The target is a DUF2922 domain-containing protein from Priestia koreensis.

Target sequence: MAKTLMLDFTTEGNKTASLSLEYPKDSLNPAVVTAAMNQIIAANIIRTASGDLVGIKGARVVDRNVSTVLA

Starting nanobody, numbered sequentially rather than by an antibody scheme: EVQLQASGGGLVQAGGSLRLSCAASGSIYNLRIMAWYRQSPGKERELVAKSLASYTKYADSVKGRFTISNDAAKNTVDLQMNSLKPEDTAVYYCNAVDLDLGPDRFSQRPVWGQGTQVTVSS

Predicted starting complex, target first:
């Protein structure tokens, strides 16, 4: 159980700000993800040291698997 | 499906404090916008505070006096109201918008709780 959805945004200061969500859905529609990211920008809740979110940089699913060989 | 229940309203003297709580049933997602709105008679509902994850934003009229907080473990969103003024008198509503990222579940339609009356006497 190691999947993480990373939502990467650009800021007013041209830096990257990311939100992470654990256990994303198995099926992710890029259009739905884009719409959600635009709503987060429009909500204007997030203010970083480099300013507000102004755009979408991308979205990634990070899937990490660990097998225990020796505890 | 989310159901919201707001509580904590009451009568308080100006300068006093109240803490509102909004309990949600169902699961909480990290991408849920939680908000408090208020409505005085004859006026439109106005935003008081909103949060997404650890980020918060406040209406100018309440900034520095009100604090919104999320507790994902308890599935609640609270509004701590300090230095209350008579103009803060209103019915307070909590609201949630789930940004479900599944292919058939993205929704911008808000879910509203029942309101709780806050009355601030001079």
């Amino acid at each position: 159980m190691a999947k993480t959805l990373m939502l990467d945004f650009t800021t007013e200061g041209n830096k990257t700000a990311s939100l992470s969500l654990e256990y994303p859905k198995d099926s992710l529609n890029p259009a739905v993800v884009t719409a959600a990211m635009n709503q987060i920008i429009a909500a204007n809740i997030i203010r970083t040291a480099s300013g507000d979110l102004v755009g979408i940089k991308g979205a990634r699913v990070v899937d990490r698997n660990v097998s225990t060989v020796l505890a | 499906e989310v159901q919201l229940q707001a509580s904590g309203g009451g009568l308080v003297q100006a300068g006093g404090s109240l803490r509102l709580s909004c309990a949600a049933s169902g699961s909480i997602y990290n991408l849920r916008i939680m908000a408090w709105y208020r409505q005085s008679p004859g006026k439109e509902r106005e935003l008081v505070a909103k949060s997404l994850a650890s980020y918060t934003k406040y209406a100018d009229s309440v900034k520095g006096r009100f604090t919104i907080s999320n507790d994902a473990a308890k599935n609640t969103v609270d509004l701590q109201m300090n230095s209350l003024k008579p103009e803060d008198t209103a019915v307070y509503y909590c609201n949630a918008v789930d940004l479900d990222l599944g292919p058939d579940r993205f929704s911008q339609r808000p879910v509203w709780g029942q309101g709780t009356q806050v009355t601030v006497s001079s």

All structures and binding outcomes here are computed predictions, not lab measurements.

## Variant 1: N30Y/L31R/L99I

What happens with N30Y/L31R in CDR1 and L99I in CDR3?

Result: The variant is predicted to bind worse than the starting design, which remains the parent. Binder L31 had rested against target L21, and binder L99 against target Q39 and I40, while binder N30 made little contact. The model cannot place the variant confidently, but charged arginine may suit that hydrophobic spot poorly.

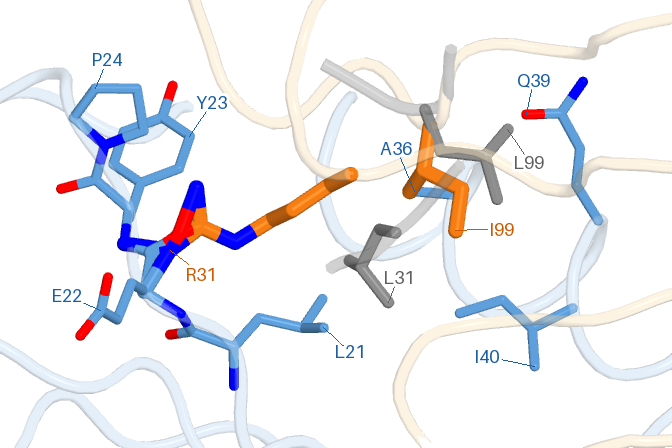
L31R/L99I near target L21, Q39 and I40, with old side chains gray, new ones orange and target residues blue. In every panel, a dashed line is a polar contact in that particular model; a bond that most other predictions lack is treated as absent in the text.

## Variant 2: G102L/F106L

Do two new CDR3 leucines, G102L/F106L, help?

Result: Predicted affinity increases, and this becomes the parent. Binder G102 only grazed the target, whereas leucine reaches target L21. Neighboring binder L101 also gains contact with target L21 and a backbone hydrogen bond to target K25. These gains may outweigh the packing lost by binder F106, on target V32, A35 and A36, and by binder Q108, on target Q39.

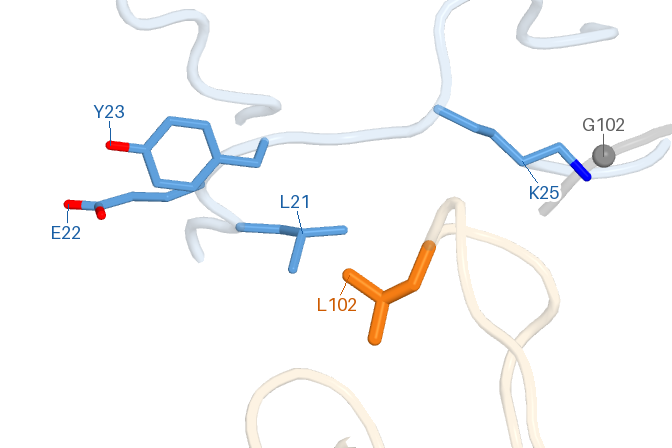
G102L near target L21 and K25, with the old binder laid onto the new pose.

## Variant 3: N30D/I33W/K57R

How does N30D/I33W in CDR1 fare with K57R in CDR2?

Result: It comes out ahead in the prediction and becomes the parent. Binder D30 forms a salt bridge with target K25, and the larger W33 covers target A43 as well as I45. Binder R57 keeps lysine's hydrogen bond to the target N44 backbone, adding one to that side chain and a salt bridge with target D52, despite the positive target R47 nearby.

The pose shifts, bringing binder L31 onto target I40 and binder L52 onto target L19, while binder L99 leaves target Q39 and I40. No single mutation can take the credit.

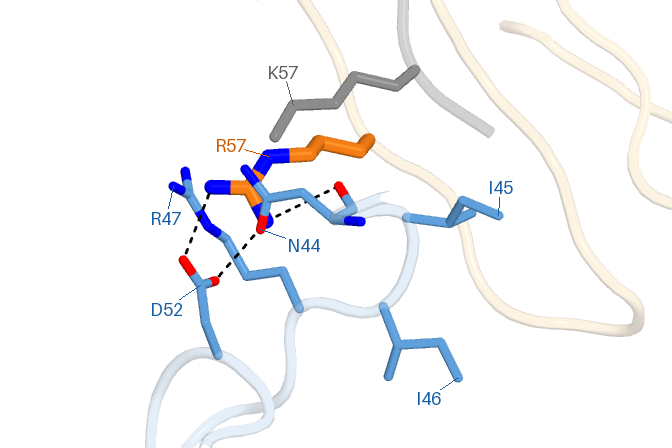
K57R among target N44, I45, R47 and D52.

## Variant 4: D30E/K50V/L101W

What about a mutation in each CDR, D30E/K50V/L101W?

Result: Predicted affinity drops sharply, and no reliable pose emerges. Valine cannot make binder K50's side-chain hydrogen bond to the target A43 backbone. Tryptophan may also crowd target V32, V33 and A36, where binder L101 sat, while D30E keeps its charge but changes its reach.

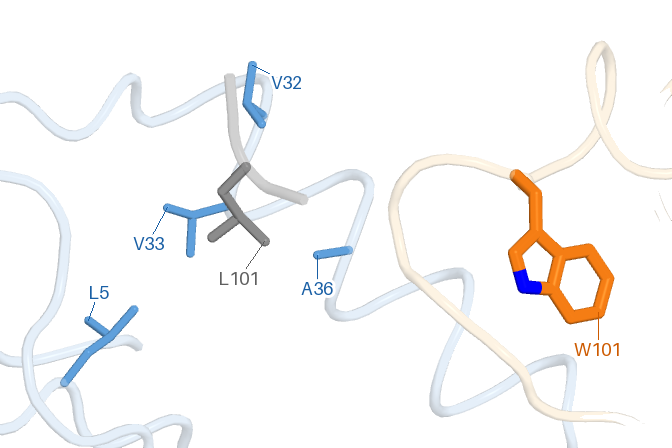
L101W overlaid on the parent's pose, near target V32, V33 and A36.

## Variant 5: A53L/R57D

Does CDR2 benefit from A53L/R57D?

Result: By the model, this variant is far less likely to bind. Its placement is uncertain, but aspartate would replace binder R57's salt bridge with a like charge facing target D52. That seems a likelier cause than enlarging binder A53, which only brushed target L19.

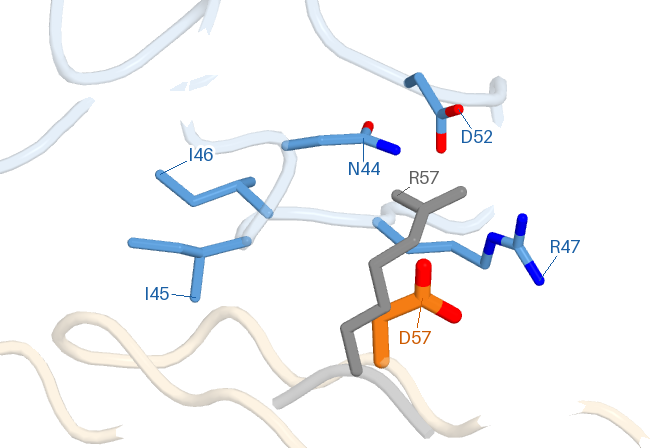
R57D overlaid on the parent's pose, near target R47 and D52.

## Variant 6: D30N/R57I/L106F

What if D30N/L106F restores two starting residues alongside R57I?

Result: The variant falls far behind in the prediction, with no trustworthy pose. Neutral side chains cannot keep the salt bridges from binder D30 and R57 to target K25 and D52, a plausible cause. Binder L106, which lies against target A35 and A36 in this parent, also gains bulk.

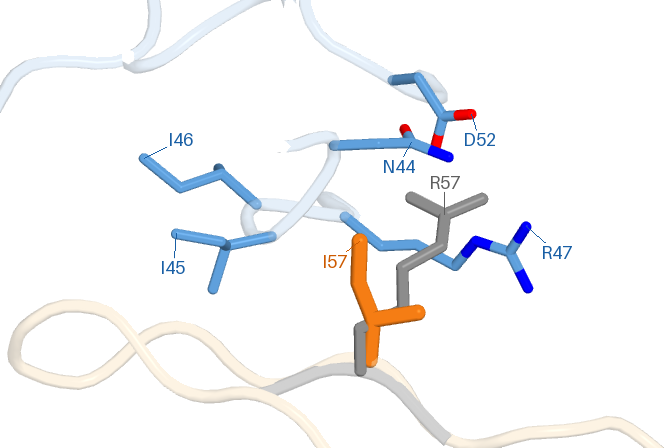
R57I overlaid on the parent's pose, near target N44 and D52.

## Variant 7: L52S/L102R

Can two leucines turn polar, with L52S/L102R?

Result: Predicted binding is much worse, and the pose is unresolved. Binder L52 in CDR2 nestled against target L19 and I45, a hydrophobic surface that small, polar serine probably covers poorly. Binder L102 now only skims target V32, so arginine's part is unclear.

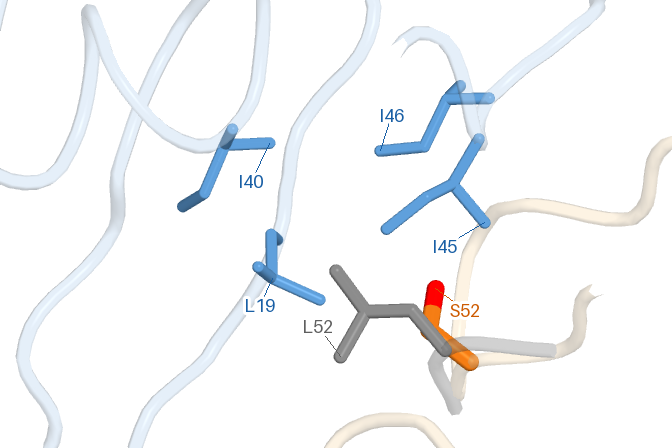
L52S overlaid on the parent's pose, near target L19 and I45.

## Variant 8: D30F/K50W

How do aromatics do in place of charges, with D30F/K50W?

Result: They are predicted to destabilize the complex severely. No dependable structure shows why, but phenylalanine cannot pair with target K25 as binder D30 did. Rigid tryptophan is also unlikely to reproduce binder K50's hydrogen bond to the target A43 backbone.

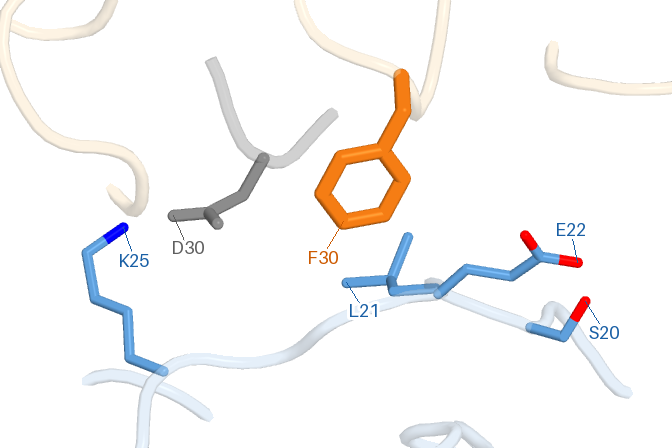
D30F overlaid on the parent's pose, near target L21 and K25.

## Variant 9: R57Y/L102R

What if R57Y/L102R removes an arginine from CDR2 and adds one to CDR3?

Result: Predicted affinity decreases greatly, leaving no clear binding mode. Net charge is unchanged, but location probably matters more: tyrosine cannot form a salt bridge with target D52, and binder position 102 sits over by target V32.

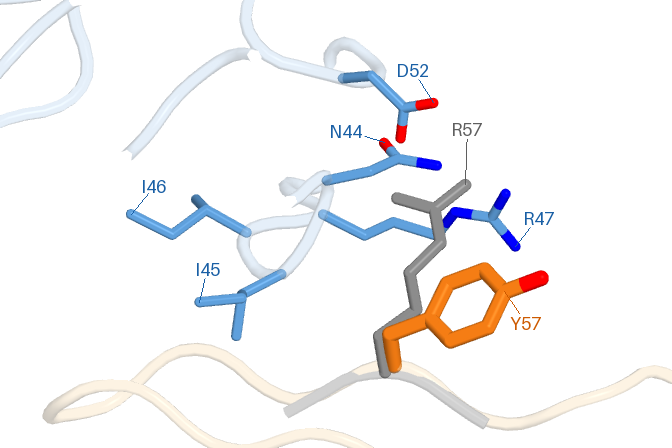
R57Y overlaid on the parent's pose, near target N44 and D52.

## Variant 10: W33F/Y55S/L101M

What does W33F/Y55S/L101M do across the three CDRs?

Result: The model finds binding far less likely and the pose uncertain. Binder W33 covered target A43 and I45, while binder Y55 leaned on target I46 and hydrogen-bonded to the target S18 backbone. Smaller replacements may fall short, and flexible methionine may fit the target helix differently from binder L101.

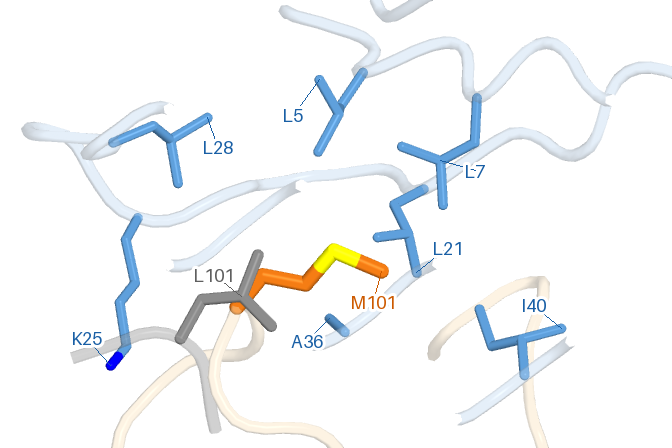
L101M among target L5, L21, L28 and A36.

## Variant 11: S51L/R57M

Does a more hydrophobic CDR2, through S51L/R57M, suit the target?

Result: It is predicted to bind much worse, without a convincing pose. Binder S51 had only fleeting contact with target I45. Methionine keeps some of binder R57's length but lacks the charged, hydrogen-bonding tip that engaged target N44 and D52, which may explain the loss.

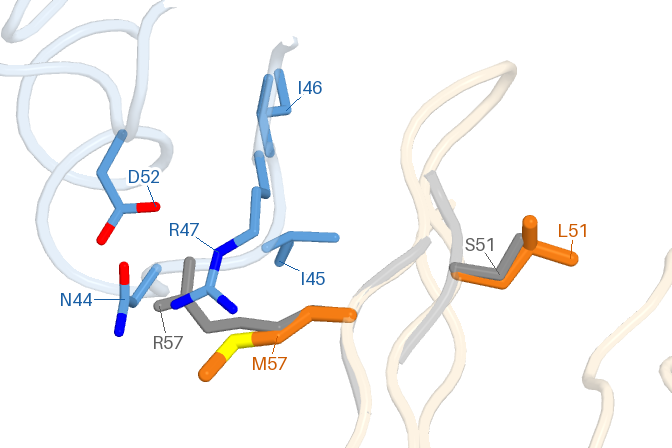
S51L/R57M overlaid on the parent's pose, near target N44, I45 and D52.

## Variant 12: L106F/Q108P

How does CDR3 respond to L106F/Q108P?

Result: The pair comes out far behind in the prediction and cannot be placed reliably. Binder L106 touched target A35 and A36, and binder Q108 hardly reached target Q39. Those contacts don't explain so large a drop, especially as the starting design accommodated F106. Proline may distort the loop.

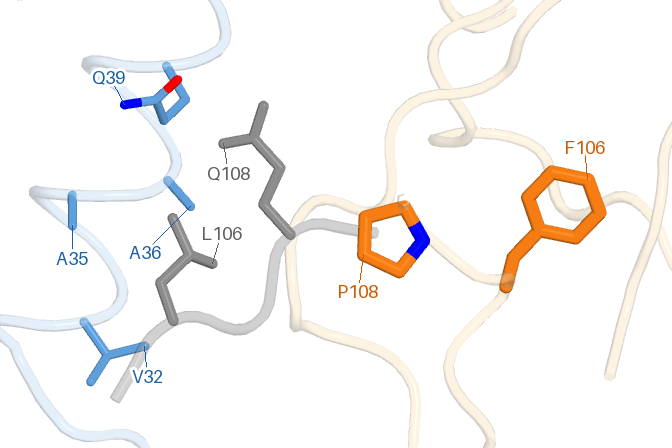
L106F/Q108P overlaid on the parent's pose, near target A35, A36 and Q39.

## Variant 13: R57I/L101I

What about two isoleucines, R57I/L101I?

Result: Computed affinity falls steeply, and the pose is again uncertain. Isoleucine cannot supply binder R57's polar links to target N44 and D52. At binder position 101, branching closer to the backbone may also disturb the fit against target V32, V33 and A36.

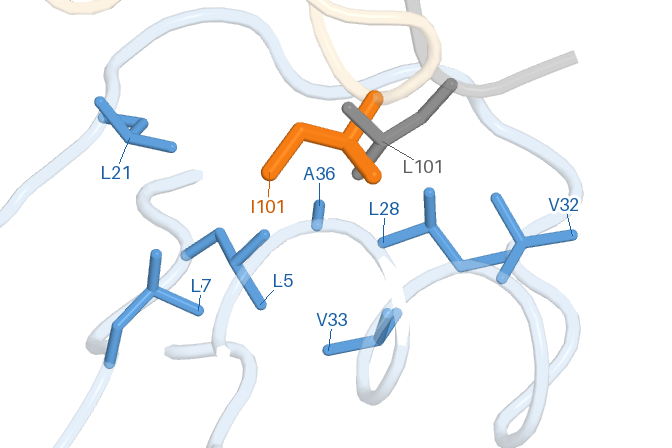
L101I among target L21, V32, V33 and A36.

## Variant 14: L31I/K50R/L102M

Do the conservative swaps L31I/K50R/L102M make a difference?

Result: Predicted binding is about the same, so the parent stays. Binder I31 keeps leucine's contacts with target L21 and I40, though not L19. Binder R50 preserves the hydrogen bond to the target A43 backbone, and binder M102 remains peripheral. With similar chemistry throughout, small packing changes appear to balance out.

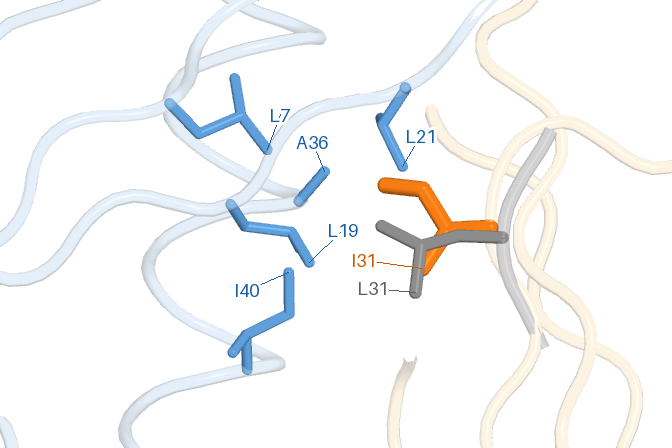
L31I among target L19, L21 and I40.

## Variant 15: R57K/D100N

Are the similarly modest R57K/D100N tolerated?

Result: The complex is predicted to be strongly destabilized, with no firm pose. Asparagine removes the charge that paired binder D100 in CDR3 with target K25. Lysine keeps the charge at binder position 57 but did not bridge to target D52 in earlier designs, so both mutations may contribute.

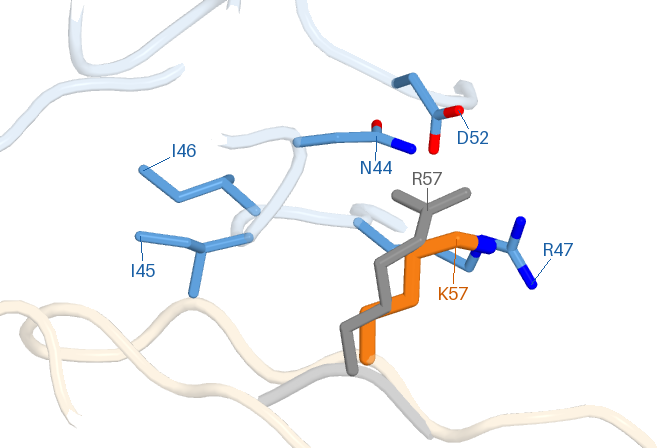
R57K overlaid on the parent's pose, near target N44 and D52.

## Variant 16: K50S/L106I

What follows from K50S in CDR2 with L106I in CDR3?

Result: Binding becomes much less likely, by the model, which offers no credible pose. Serine is probably too short to reach target A43 and I45 as lysine and arginine did. L106I may also alter packing against target A35 and A36.

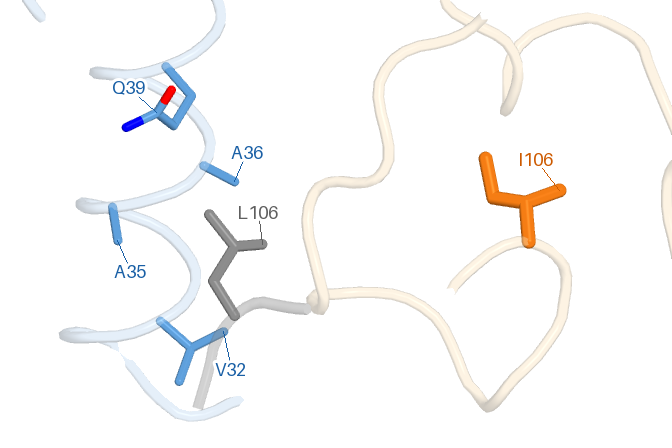
L106I overlaid on the parent's pose, near target A35 and A36.

## Variant 17: D100S/L101Q

Can CDR3 use neutral polar residues, with D100S/L101Q?

Result: Predicted affinity decreases markedly, and the binder's position is unclear. Serine gives up binder D100's salt bridge with target K25. Glutamine brings an amide to where binder L101 met target V32, V33 and A36, probably a poor match for those nonpolar side chains.

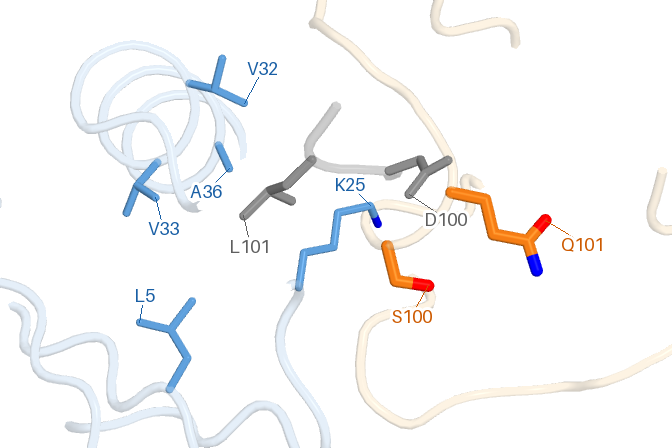
D100S/L101Q overlaid on the parent's pose, near target K25, V32 and A36.

## Variant 18: R57K/Q108P/P110D

How does R57K fare with Q108P/P110D in CDR3?

Result: This variant is predicted to bind far worse. Binder K57 holds the target N44 backbone and I45 but loses arginine's bridge to target D52, and neither new CDR3 residue makes lasting contact. The pose shifts: binder L99 regains target Q39 and I40, but binder D30, L31 and L52 lose target K25, I40 and L19, respectively. This reverses much of variant 3's shift, suggesting that R57 helps set the orientation.

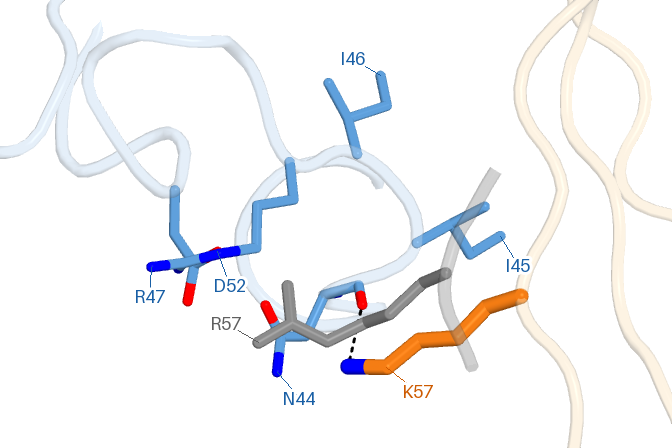
R57K among target N44, I45, R47 and D52.

## Variant 19: L31I/A53L

What happens when L31I in CDR1 joins A53L in CDR2?

Result: The pair is predicted to bind better and is carried forward. Binder L53 lies against target L19 and L21, where alanine made scant contact, while binder I31 keeps target L21 and I40 but gives up L19. Binder Y55 takes over from L52 on target L19 and loses its hydrogen bond to target S18. Binder W33 adds target Q39, and binder L106 adds target V32.

Fuller hydrophobic coverage plausibly explains the gain, though neither mutation was tested alone. It also points to R57D as the likelier problem in variant 5.

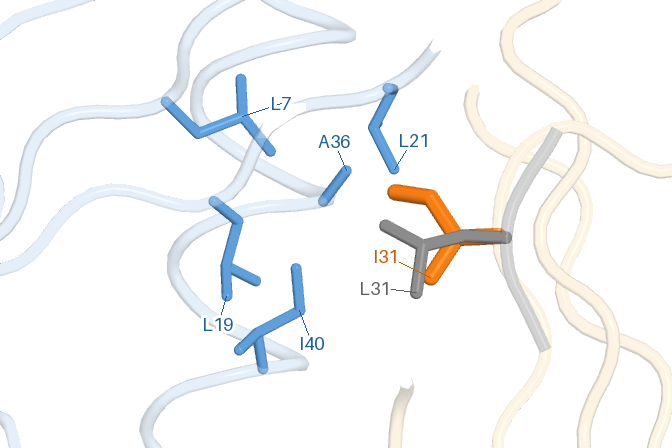
L31I beside target L19, L21 and I40.

## What the target wants

Variant 19 is the best design, predicted to bind far better than the start. It carries N30D/L31I/I33W/A53L/K57R/G102L/F106L.

Final sequence: EVQLQASGGGLVQAGGSLRLSCAASGSIYDIRWMAWYRQSPGKERELVAKSLLSYTRYADSVKGRFTISNDAAKNTVDLQMNSLKPEDTAVYYCNAVDLDLLPDRLSQRPVWGQGTQVTVSS

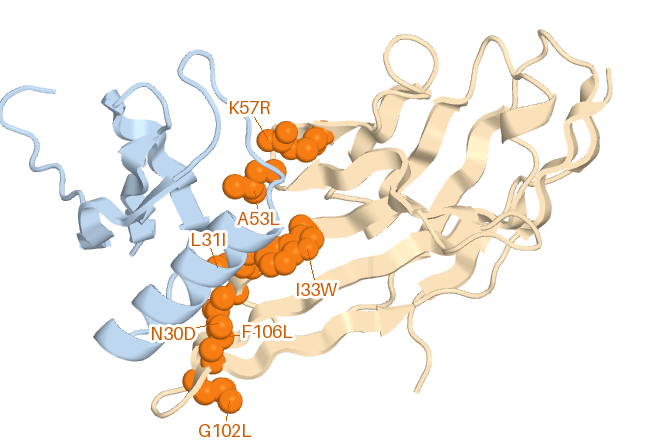
The final complex, with the target pale blue, the binder pale orange and side chains that differ from the start as orange spheres.

The predictions favor broad hydrophobic coverage. Aliphatic residues at binder positions 31, 52 and 53, with aromatic W33 and Y55, cover target L19, L21, I40, I45 and I46. Binder leucines 99, 101 and 106 meet the target helix around V32 to A36.

They also favor well-placed charges: arginine at binder 57 for target N44 and D52, aspartates at binder 30 and 100 for target K25, and lysine or arginine at binder 50 for the target A43 backbone.

Because mutations always came in groups, each preference is an inference. Taken together, the predictions argue against replacing binder R57, neutralizing those aspartates, shortening K50, making L52 or L101 polar, or putting proline at binder position 108.